# Substitutions in an antibody against 8-oxo-dGTP diphosphatase

Our target was 8-oxo-dGTP diphosphatase from a Bdellovibrionales bacterium: MTKVVAGIIWNDDGQILIGKRGPQQGHLAGKWEFPGGKVESGETPEQALSREITEEIGIAINELAAFEELTWAYSGHPIHLIALSAKWAGGEPQALEHDELVWVLPELLSLYDFAPADWGLVFSLDPHYQITAQEKSSPSPEPHS

We started from this antibody Fv, its heavy chain (HC) and light chain (LC) each numbered sequentially: VH: EVQLEQSGAELMKPGASVKISCKATGYIDKHLIIEWIKQRPGHSLEWIGEIQPGSGKTYYNEKVKGKVTFTADASSNTAYMQLSSLTSEDSAVYYCARSNRASLYWGQGTTLTVSS VL: DIELTQSPATLSVTPGDSVSLSCRASQSIRNNLHWYQQKSHESPRLLIKYVMFQMSGIPSRFSGSGSGTDFTLSINSVETEDFGVYFCQQTLEKPSTFGGGTKLDIK

The predicted pose of the binder on its target:
Amino acid sequence: MTKVVAGIIWNDDGQILIGKRGPQQGHLAGKWEFPGGKVESGETPEQALSREITEEIGIAINELAAFEELTWAYSGHPIHLIALSAKWAGGEPQALEHDELVWVLPELLSLYDFAPADWGLVFSLDPHYQITAQEKSSPSPEPHS
Amino acid sequence: EVQLEQSGAELMKPGASVKISCKATGYIDKHLIIEWIKQRPGHSLEWIGEIQPGSGKTYYNEKVKGKVTFTADASSNTAYMQLSSLTSEDSAVYYCARSNRASLYWGQGTTLTVSS
Amino acid sequence: DIELTQSPATLSVTPGDSVSLSCRASQSIRNNLHWYQQKSHESPRLLIKYVMFQMSGIPSRFSGSGSGTDFTLSINSVETEDFGVYFCQQTLEKPSTFGGGTKLDIK
């Protein structure tokens, strides 16, 4: 089973970075994803994410934390998707591997046509799981929620 | 990966109070949420509520209001559930569970028996 | 509160059979549906989150489908270790709620 990391990367405006897969991505070209890549031998998931984000986007990230783990077993090559939350810590995003990069509020993620495995992360970012009525959760997305 | 260890079985008299603990170990992030679930013999699972140990924020199922109090010790990553004014209806297995974006990873359960 | 109705209550099968377990919500929960397995004297184990996403280490014979109000857990070629009770859970809104369970028994 292939181990893949993905970044839930937040900016200060509560938006998440997503990327459109380029033409060299085969049948998934044009699908949206949370940036990341394969975990290489000897890497932790955190190391893999930092490396992939530097290589693909050219930004620094910090405050990495476990967010979600999913298995996508409906394809011929099942994957183990490890999602980490992180904060944008410096640099301007550059589409070095992607056709396009955008910052998106969590409540707008479902408007994008994600790769199949990435939809699990979109669902996990659904803002409707609410706290008590007297606390009336703000729809303001917090980094690392 | 987070592991949850609950305090041991309790045998209590009606009218008493009991405090059940749930300690989280392993990979802990600051957004840890501990949820509590009740299961009476032959019944389904009943969500009691939750606490975020880092902030002390709580949410209670309206059905248990006044029966249950959540507390936590953030320094030891331990959550507590206190049940008061015990009755035979409180006899159940109580689970704590770690919430990860609403999906649950469960402790081993604590059996509470309330008998006269 | 959102009510979840599971059916059937009990399903008796022979190892090797394929089965489907139903969970129906009283209102749309979109994709906020999770499946658990509970064996005798054990705590529940999360099998599938968000309708169809298997947890790590869960056999591929378990799969989930549905959206909105109607959801299905499928087990292709049941094995002896699969017998137990299966629960669905919604997490769209608090209080989170569980279905009544489906007991998967050996025939």

Every structure and every effect on binding here came from computation, not from measurement.

## Design 1

We began with phenylalanine in place of HC Tyr27 and tyrosine in place of HC Ala102. Computed binding went down sharply, and the starting design remained our baseline. Tyr27 had hydrogen-bonded to the backbone of target Ala66, and Ala102 had rested against target Tyr129. No reliable pose emerged, so we could only suspect the missing hydroxyl at one site or crowding at the other.

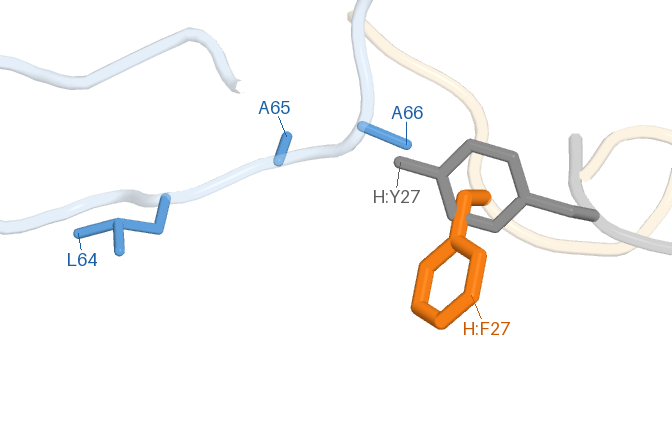
Phenylalanine (orange) in place of HC Tyr27 (gray), with target Leu64, Ala65 and Ala66 (blue). The close-ups each come from a single predicted structure, whose polar contacts are dashed; only those that persist from model to model count as bonds in the text.

## Design 2

Next came phenylalanine in place of HC Leu32, leucine in place of LC Gln54 and tyrosine in place of LC Leu92. This design ranked better and became the baseline.

Tyr92 kept leucine's contact with target His128 and added a backbone-to-backbone hydrogen bond with target Tyr129. As the pose shifted, LC Glu93 and Lys94 settled against target Thr132 and Ala133, respectively. LC position 54 lost its backbone bond to target Thr71, and HC position 32 had no lasting contact either way. Better seating of the third LC loop may have helped, though no substitution was isolated.

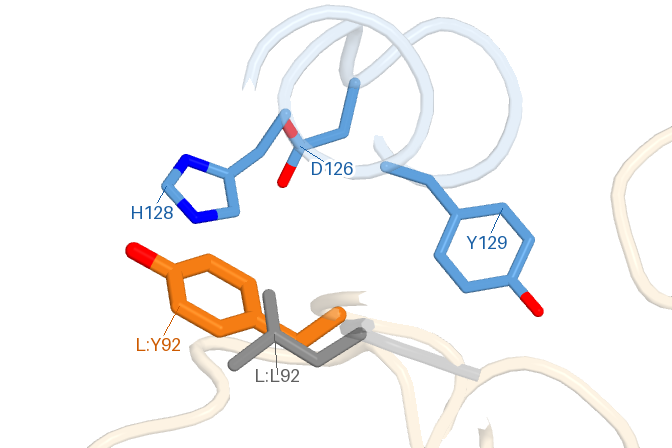
Tyrosine in place of LC Leu92, with target Asp126, His128 and Tyr129.

## Design 3

With arginine in place of HC His31, leucine in place of HC Asn100 and asparagine in place of LC Glu93, the design underperformed in silico and was set aside. Glu93 had formed a salt bridge with target Lys136, which neutral asparagine could not reproduce. Neither new HC residue engaged the target steadily. The pose also moved, separating LC Asn32 from target Asp126 and LC Tyr92 from target His128, so the cost may have been spread around.

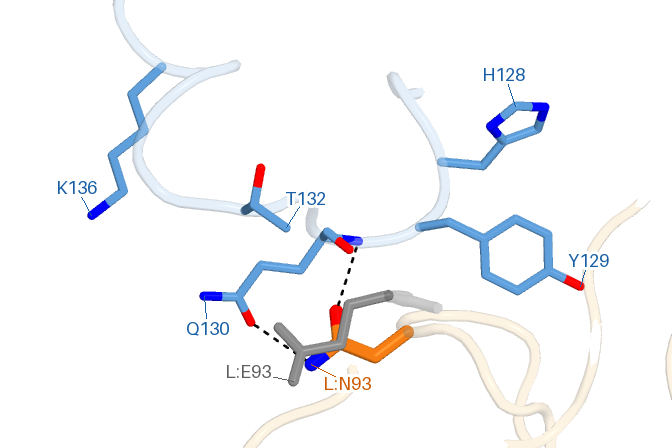
Asparagine in place of LC Glu93, with target His128, Thr132 and Lys136.

## Design 4

Here we had tyrosine in place of HC Arg101, aspartate in place of LC Glu93 and glycine in place of LC Ser96. The design ranked far worse, and the baseline stood. Arg101 had leaned on target Phe67, Glu93 had reached target Lys136, and Ser96 had grazed target Tyr129. A lost positive charge, a shorter acid or a looser loop could each have mattered, but the new pose was too uncertain to tell.

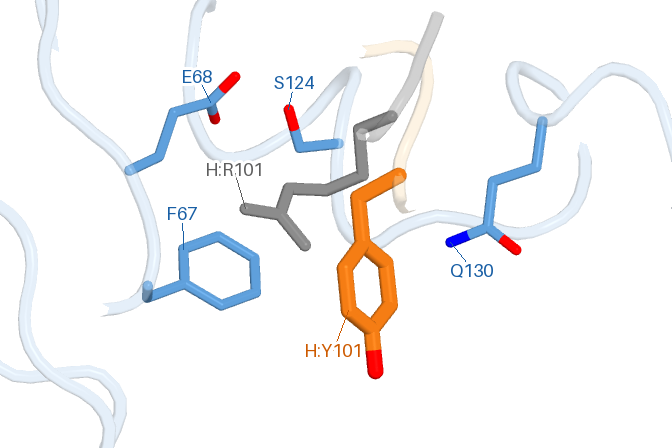
Tyrosine in place of HC Arg101, with target Phe67, Glu68, Ser124 and Gln130.

## Design 5

Arginine in place of HC His31 and leucine in place of HC Asn100 returned as a pair. By the model, the antibody was less likely to bind, so neither was kept. Asn100 had only brushed target Phe67, and neither newcomer found a steady partner. LC Glu93, although unchanged, slipped away from target Thr132, suggesting an indirect cost from the shifted pose.

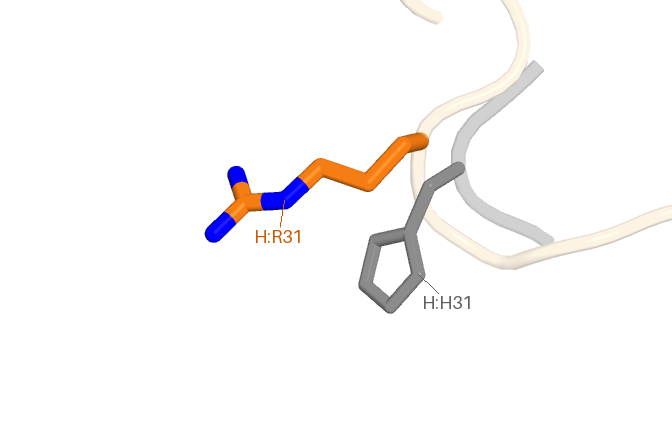
Arginine in place of HC His31, with the old binder laid onto the new pose and no target residue near enough to draw.

## Design 6

Another pairing, leucine in place of HC Asn100 and asparagine in place of LC Glu93, underperformed badly in silico and was dropped. The antibody adopted a different pose, with Leu100 unengaged and Asn93 merely skimming the target from Ala133 to Ser137. Losing the salt bridge to target Lys136 plausibly hurt, but Design 3 had lost it too and fallen less, so that was not the whole explanation.

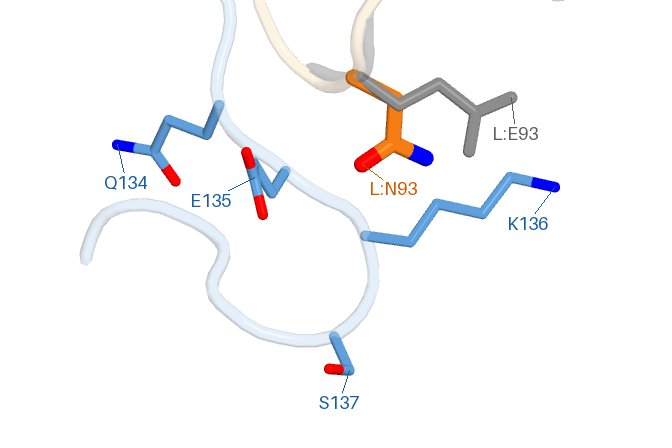
Asparagine in place of LC Glu93, with target Gln134 through Ser137 and the old binder laid onto the new pose.

## Design 7

This design carried phenylalanine in place of HC Tyr59 and tyrosine in place of LC Phe53. Computed binding fell steeply, leaving the baseline unchanged. Tyr59 had touched target Ala133, while Phe53 had nestled among target Leu70, Trp72, Ala117, Trp119, Gly120 and Phe123. Burying a hydroxyl in so nonpolar a patch could have been costly, although with two substitutions and no dependable pose, that remained an inference.

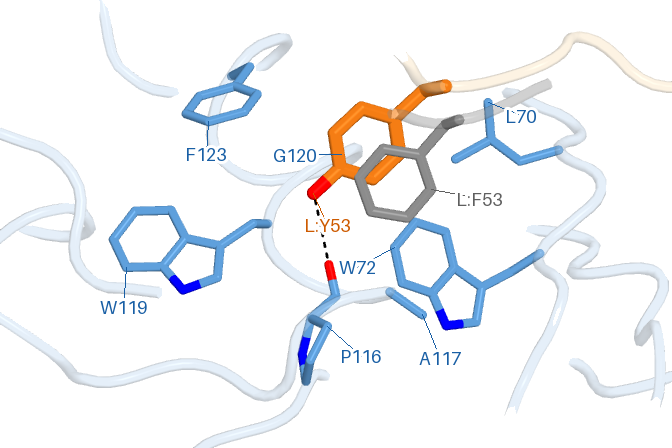
Tyrosine in place of LC Phe53, with target Leu70, Trp72, Trp119 and Phe123.

## Design 8

Aspartate in place of HC Tyr59, isoleucine in place of LC Phe53 and asparagine in place of LC Thr91 together ranked far worse and were discarded. The model could not place the antibody with confidence. Isoleucine was still hydrophobic, but perhaps needed a flat ring to fit the target's aromatic patch. The other substitutions might have disturbed packing on target Ala133 and Tyr129.

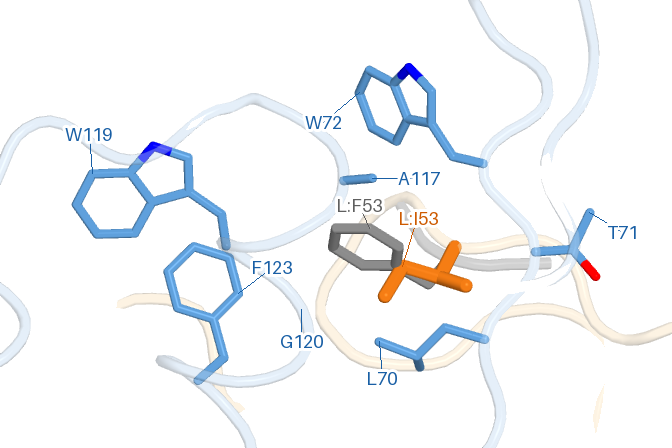
Isoleucine in place of LC Phe53, laid onto the earlier pose, with target Trp72, Trp119 and Phe123.

## Design 9

Then came aspartate in place of LC Arg30 and serine in place of LC Phe53. The model judged binding much less likely, and the baseline held. Arg30 had formed a salt bridge with target Asp126, so aspartate presumably turned attraction into repulsion. Small, polar serine probably left the aromatic patch unfilled. There was no trustworthy pose to check either idea.

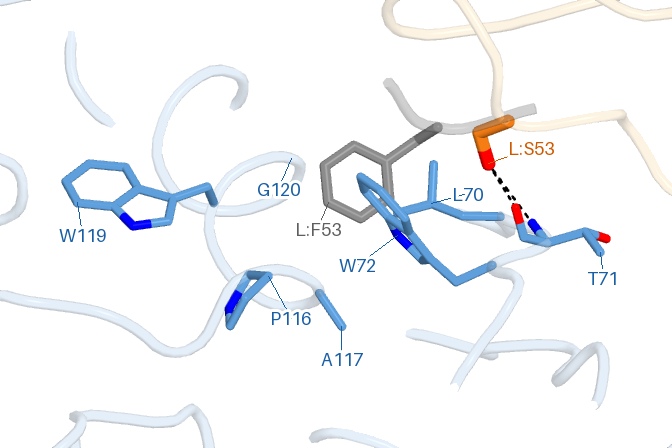
Serine in place of LC Phe53, with target Leu70, Trp72 and Trp119.

## Design 10

With tyrosine in place of HC Asn100, tyrosine in place of LC Met52 and tryptophan in place of LC Ser96, computed binding went far down, and none was retained. Met52 had lain against target Trp72 and Tyr74, while Asn100 and Ser96 had made only glancing contact. Three large aromatic side chains may have overfilled the interface, though their placement was unresolved.

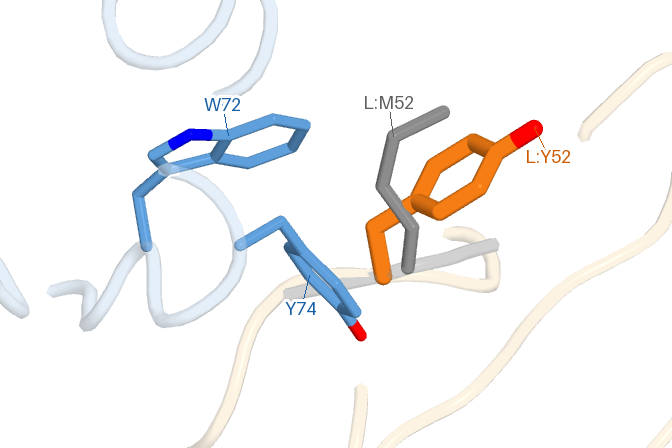
Tyrosine in place of LC Met52, with target Trp72 and Tyr74.

## Design 11

This time we had leucine in place of HC Pro53 and leucine in place of HC Asn100. The design outperformed the baseline in silico and replaced it.

Where asparagine had barely reached target Phe67, Leu100 lay along the target strand from Ala66 to Glu69. The pose shifted, and HC Tyr27 gained a hydrogen bond to target Glu46. There were apparent costs: HC Asp29 approached that same negative charge, HC Arg101 left target Phe67, and LC Met52 and Ser63 lost their packing against target Tyr74.

Leu100 had found no steady contact in Designs 3, 5 and 6, so its value seemed to depend on its companions. HC Leu53 had no stable partner itself, but removing proline might have helped the loops resettle.

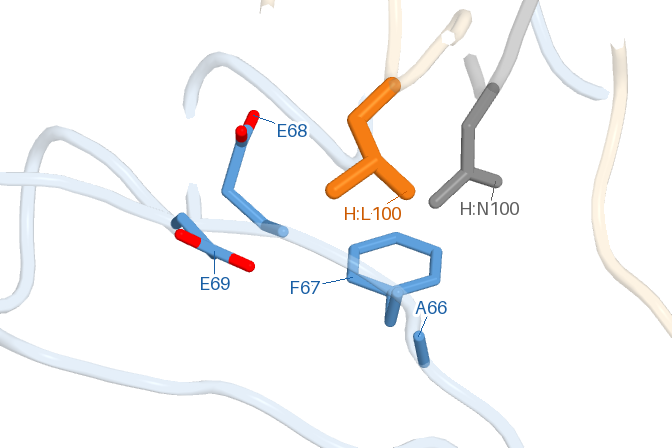
Leucine in place of HC Asn100, with target Ala66, Phe67, Glu68 and Glu69.

## Design 12

Tyrosine in place of LC Asn31 and glutamate in place of LC Lys49 made binding far less likely, by the model, and were rejected. Asn31 had rested on target Phe123. Lys49, a framework residue, had formed a salt bridge with target Glu68 and a hydrogen bond to the backbone of target Glu69. No convincing pose remained. Charge reversal was a natural suspect, though tyrosine's bulk could have contributed.

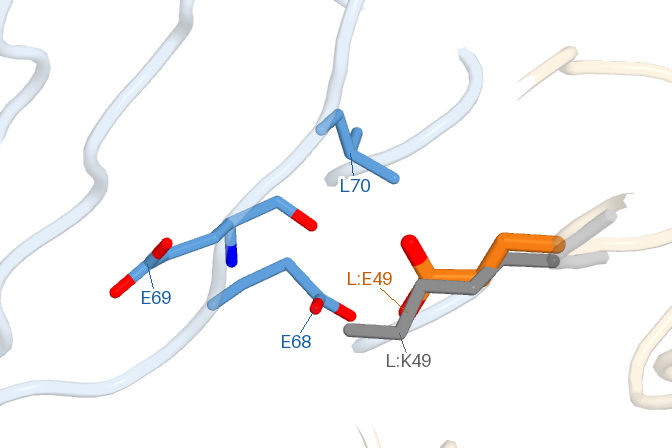
Glutamate in place of LC Lys49, laid onto the earlier pose, with target Glu68, Glu69 and Leu70.

## Design 13

Next was proline in place of both HC Leu100 and LC Lys49. The design ranked far worse, so we kept the baseline. Both original residues had gripped the target strand around Glu68. Proline offered neither leucine's reach nor lysine's charge, and it may also have distorted the backbone, but the model settled on no clear arrangement.

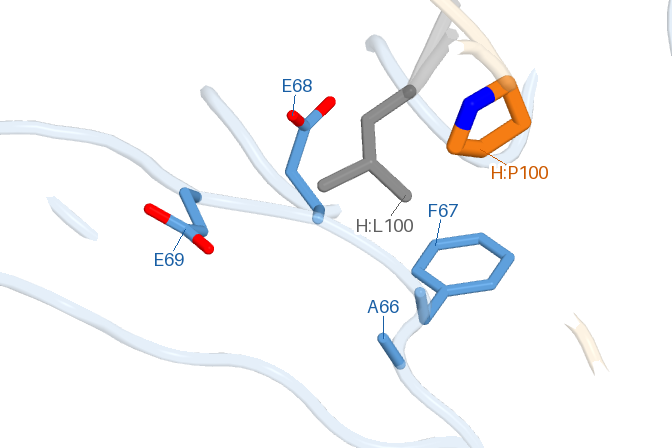
Proline in place of HC Leu100, laid onto the earlier pose, with target Ala66 through Glu69.

## Design 14

Leucine in place of HC Ile51 and histidine in place of LC Asn32 sent computed binding sharply down and were not carried forward. The local contacts did not explain this: His32 still hydrogen-bonded to target Asp126, and position 51 remained unengaged. The shift in pose may have mattered more. HC Arg101 traded its bond to the backbone of target Ser124 for contact with target Phe67, and LC Tyr50 lost its packing against target Glu68.

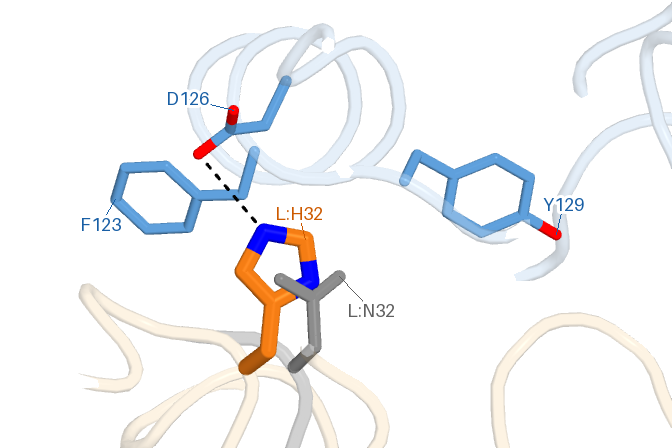
Histidine in place of LC Asn32, with target Phe123, Asp126 and Tyr129.

## Design 15

A design with tyrosine in place of LC Phe53 and isoleucine in place of LC Thr91 underperformed greatly in silico, and the baseline stayed. Phe53 had been seated against target Trp72, Trp119, Gly120 and Phe123, whereas Thr91 had scarcely met target Tyr129. As in Design 7, the pose was uncertain and suspicion fell on the added hydroxyl, though again it was not tested alone.

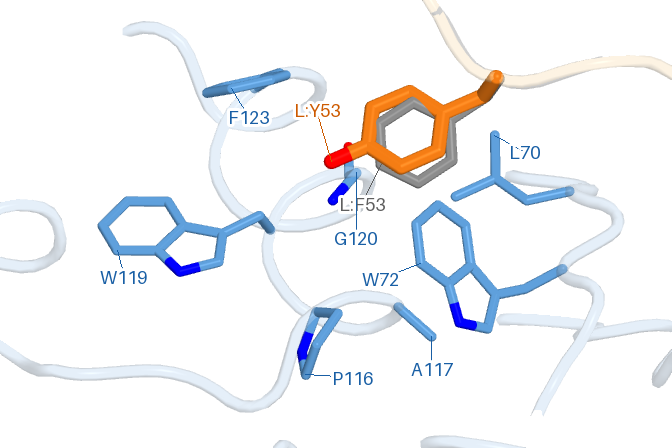
Tyrosine in place of LC Phe53, laid onto the earlier pose, with target Trp72, Trp119, Gly120 and Phe123.

## Design 16

With glutamate in place of HC Ile51 and serine in place of HC Gly56, the design ranked worse and was set aside. Neither position held the target before or after, so the effect was probably indirect. In the shifted pose, HC Leu100 lost contact with target Glu69, and HC Arg101 moved its hydrogen bond from the backbone of target Ser124 to that of target Phe67. Separating HC Asp29 from target Glu46 apparently did not compensate.

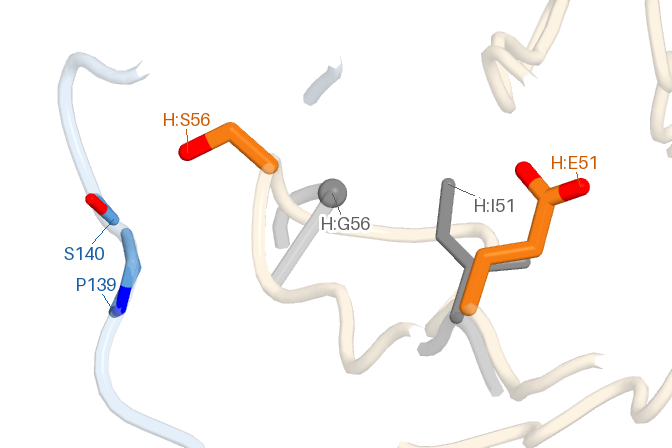
Serine in place of HC Gly56 and glutamate in place of HC Ile51, with target Pro139 and Ser140.

## What the predictions favored

Design 11 was the best overall and ranked far better than the start: VH: EVQLEQSGAELMKPGASVKISCKATGYIDKHFIIEWIKQRPGHSLEWIGEIQLGSGKTYYNEKVKGKVTFTADASSNTAYMQLSSLTSEDSAVYYCARSLRASLYWGQGTTLTVSS VL: DIELTQSPATLSVTPGDSVSLSCRASQSIRNNLHWYQQKSHESPRLLIKYVMFLMSGIPSRFSGSGSGTDFTLSINSVETEDFGVYFCQQTYEKPSTFGGGTKLDIK

It carried HC Phe32, LC Leu54 and LC Tyr92 from Design 2, plus HC Leu53 and Leu100, and its interface was predicted with confidence.

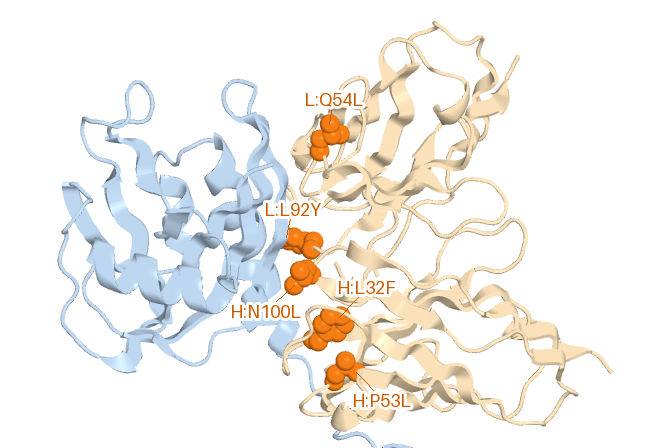
The whole final complex, with the target pale blue, the binder pale orange and side chains that differ from the start as orange spheres.

So what did this target want? At its aromatic patch of Trp72, Trp119 and Phe123, the predictions favored phenylalanine at LC position 53, with LC Tyr50 packing nearby and hydrogen-bonding to target Glu68 and Ser124. Along the target strand from Ala66 to Leu70, they favored a positive lysine at LC position 49 and, in the company of HC Leu53, a hydrophobic leucine at HC position 100.

Around these, they favored matched polar partners: LC Arg30 and Asn32 for target Asp126, HC Tyr27 for target Glu46, and HC Arg101 for the backbone of target Ser124. Aromatic LC Tyr92 and acidic LC Glu93 held target His128.

The cautions were tentative, because substitutions always came in groups. The predictions argued against tyrosine, isoleucine or serine at LC position 53, acids facing target Glu68 or Asp126, prolines at the positions gripping the strand, and several bulky additions at lightly touching positions. They also favored keeping the whole pose in view, since even residues with no steady target contact could move it and lower computed binding.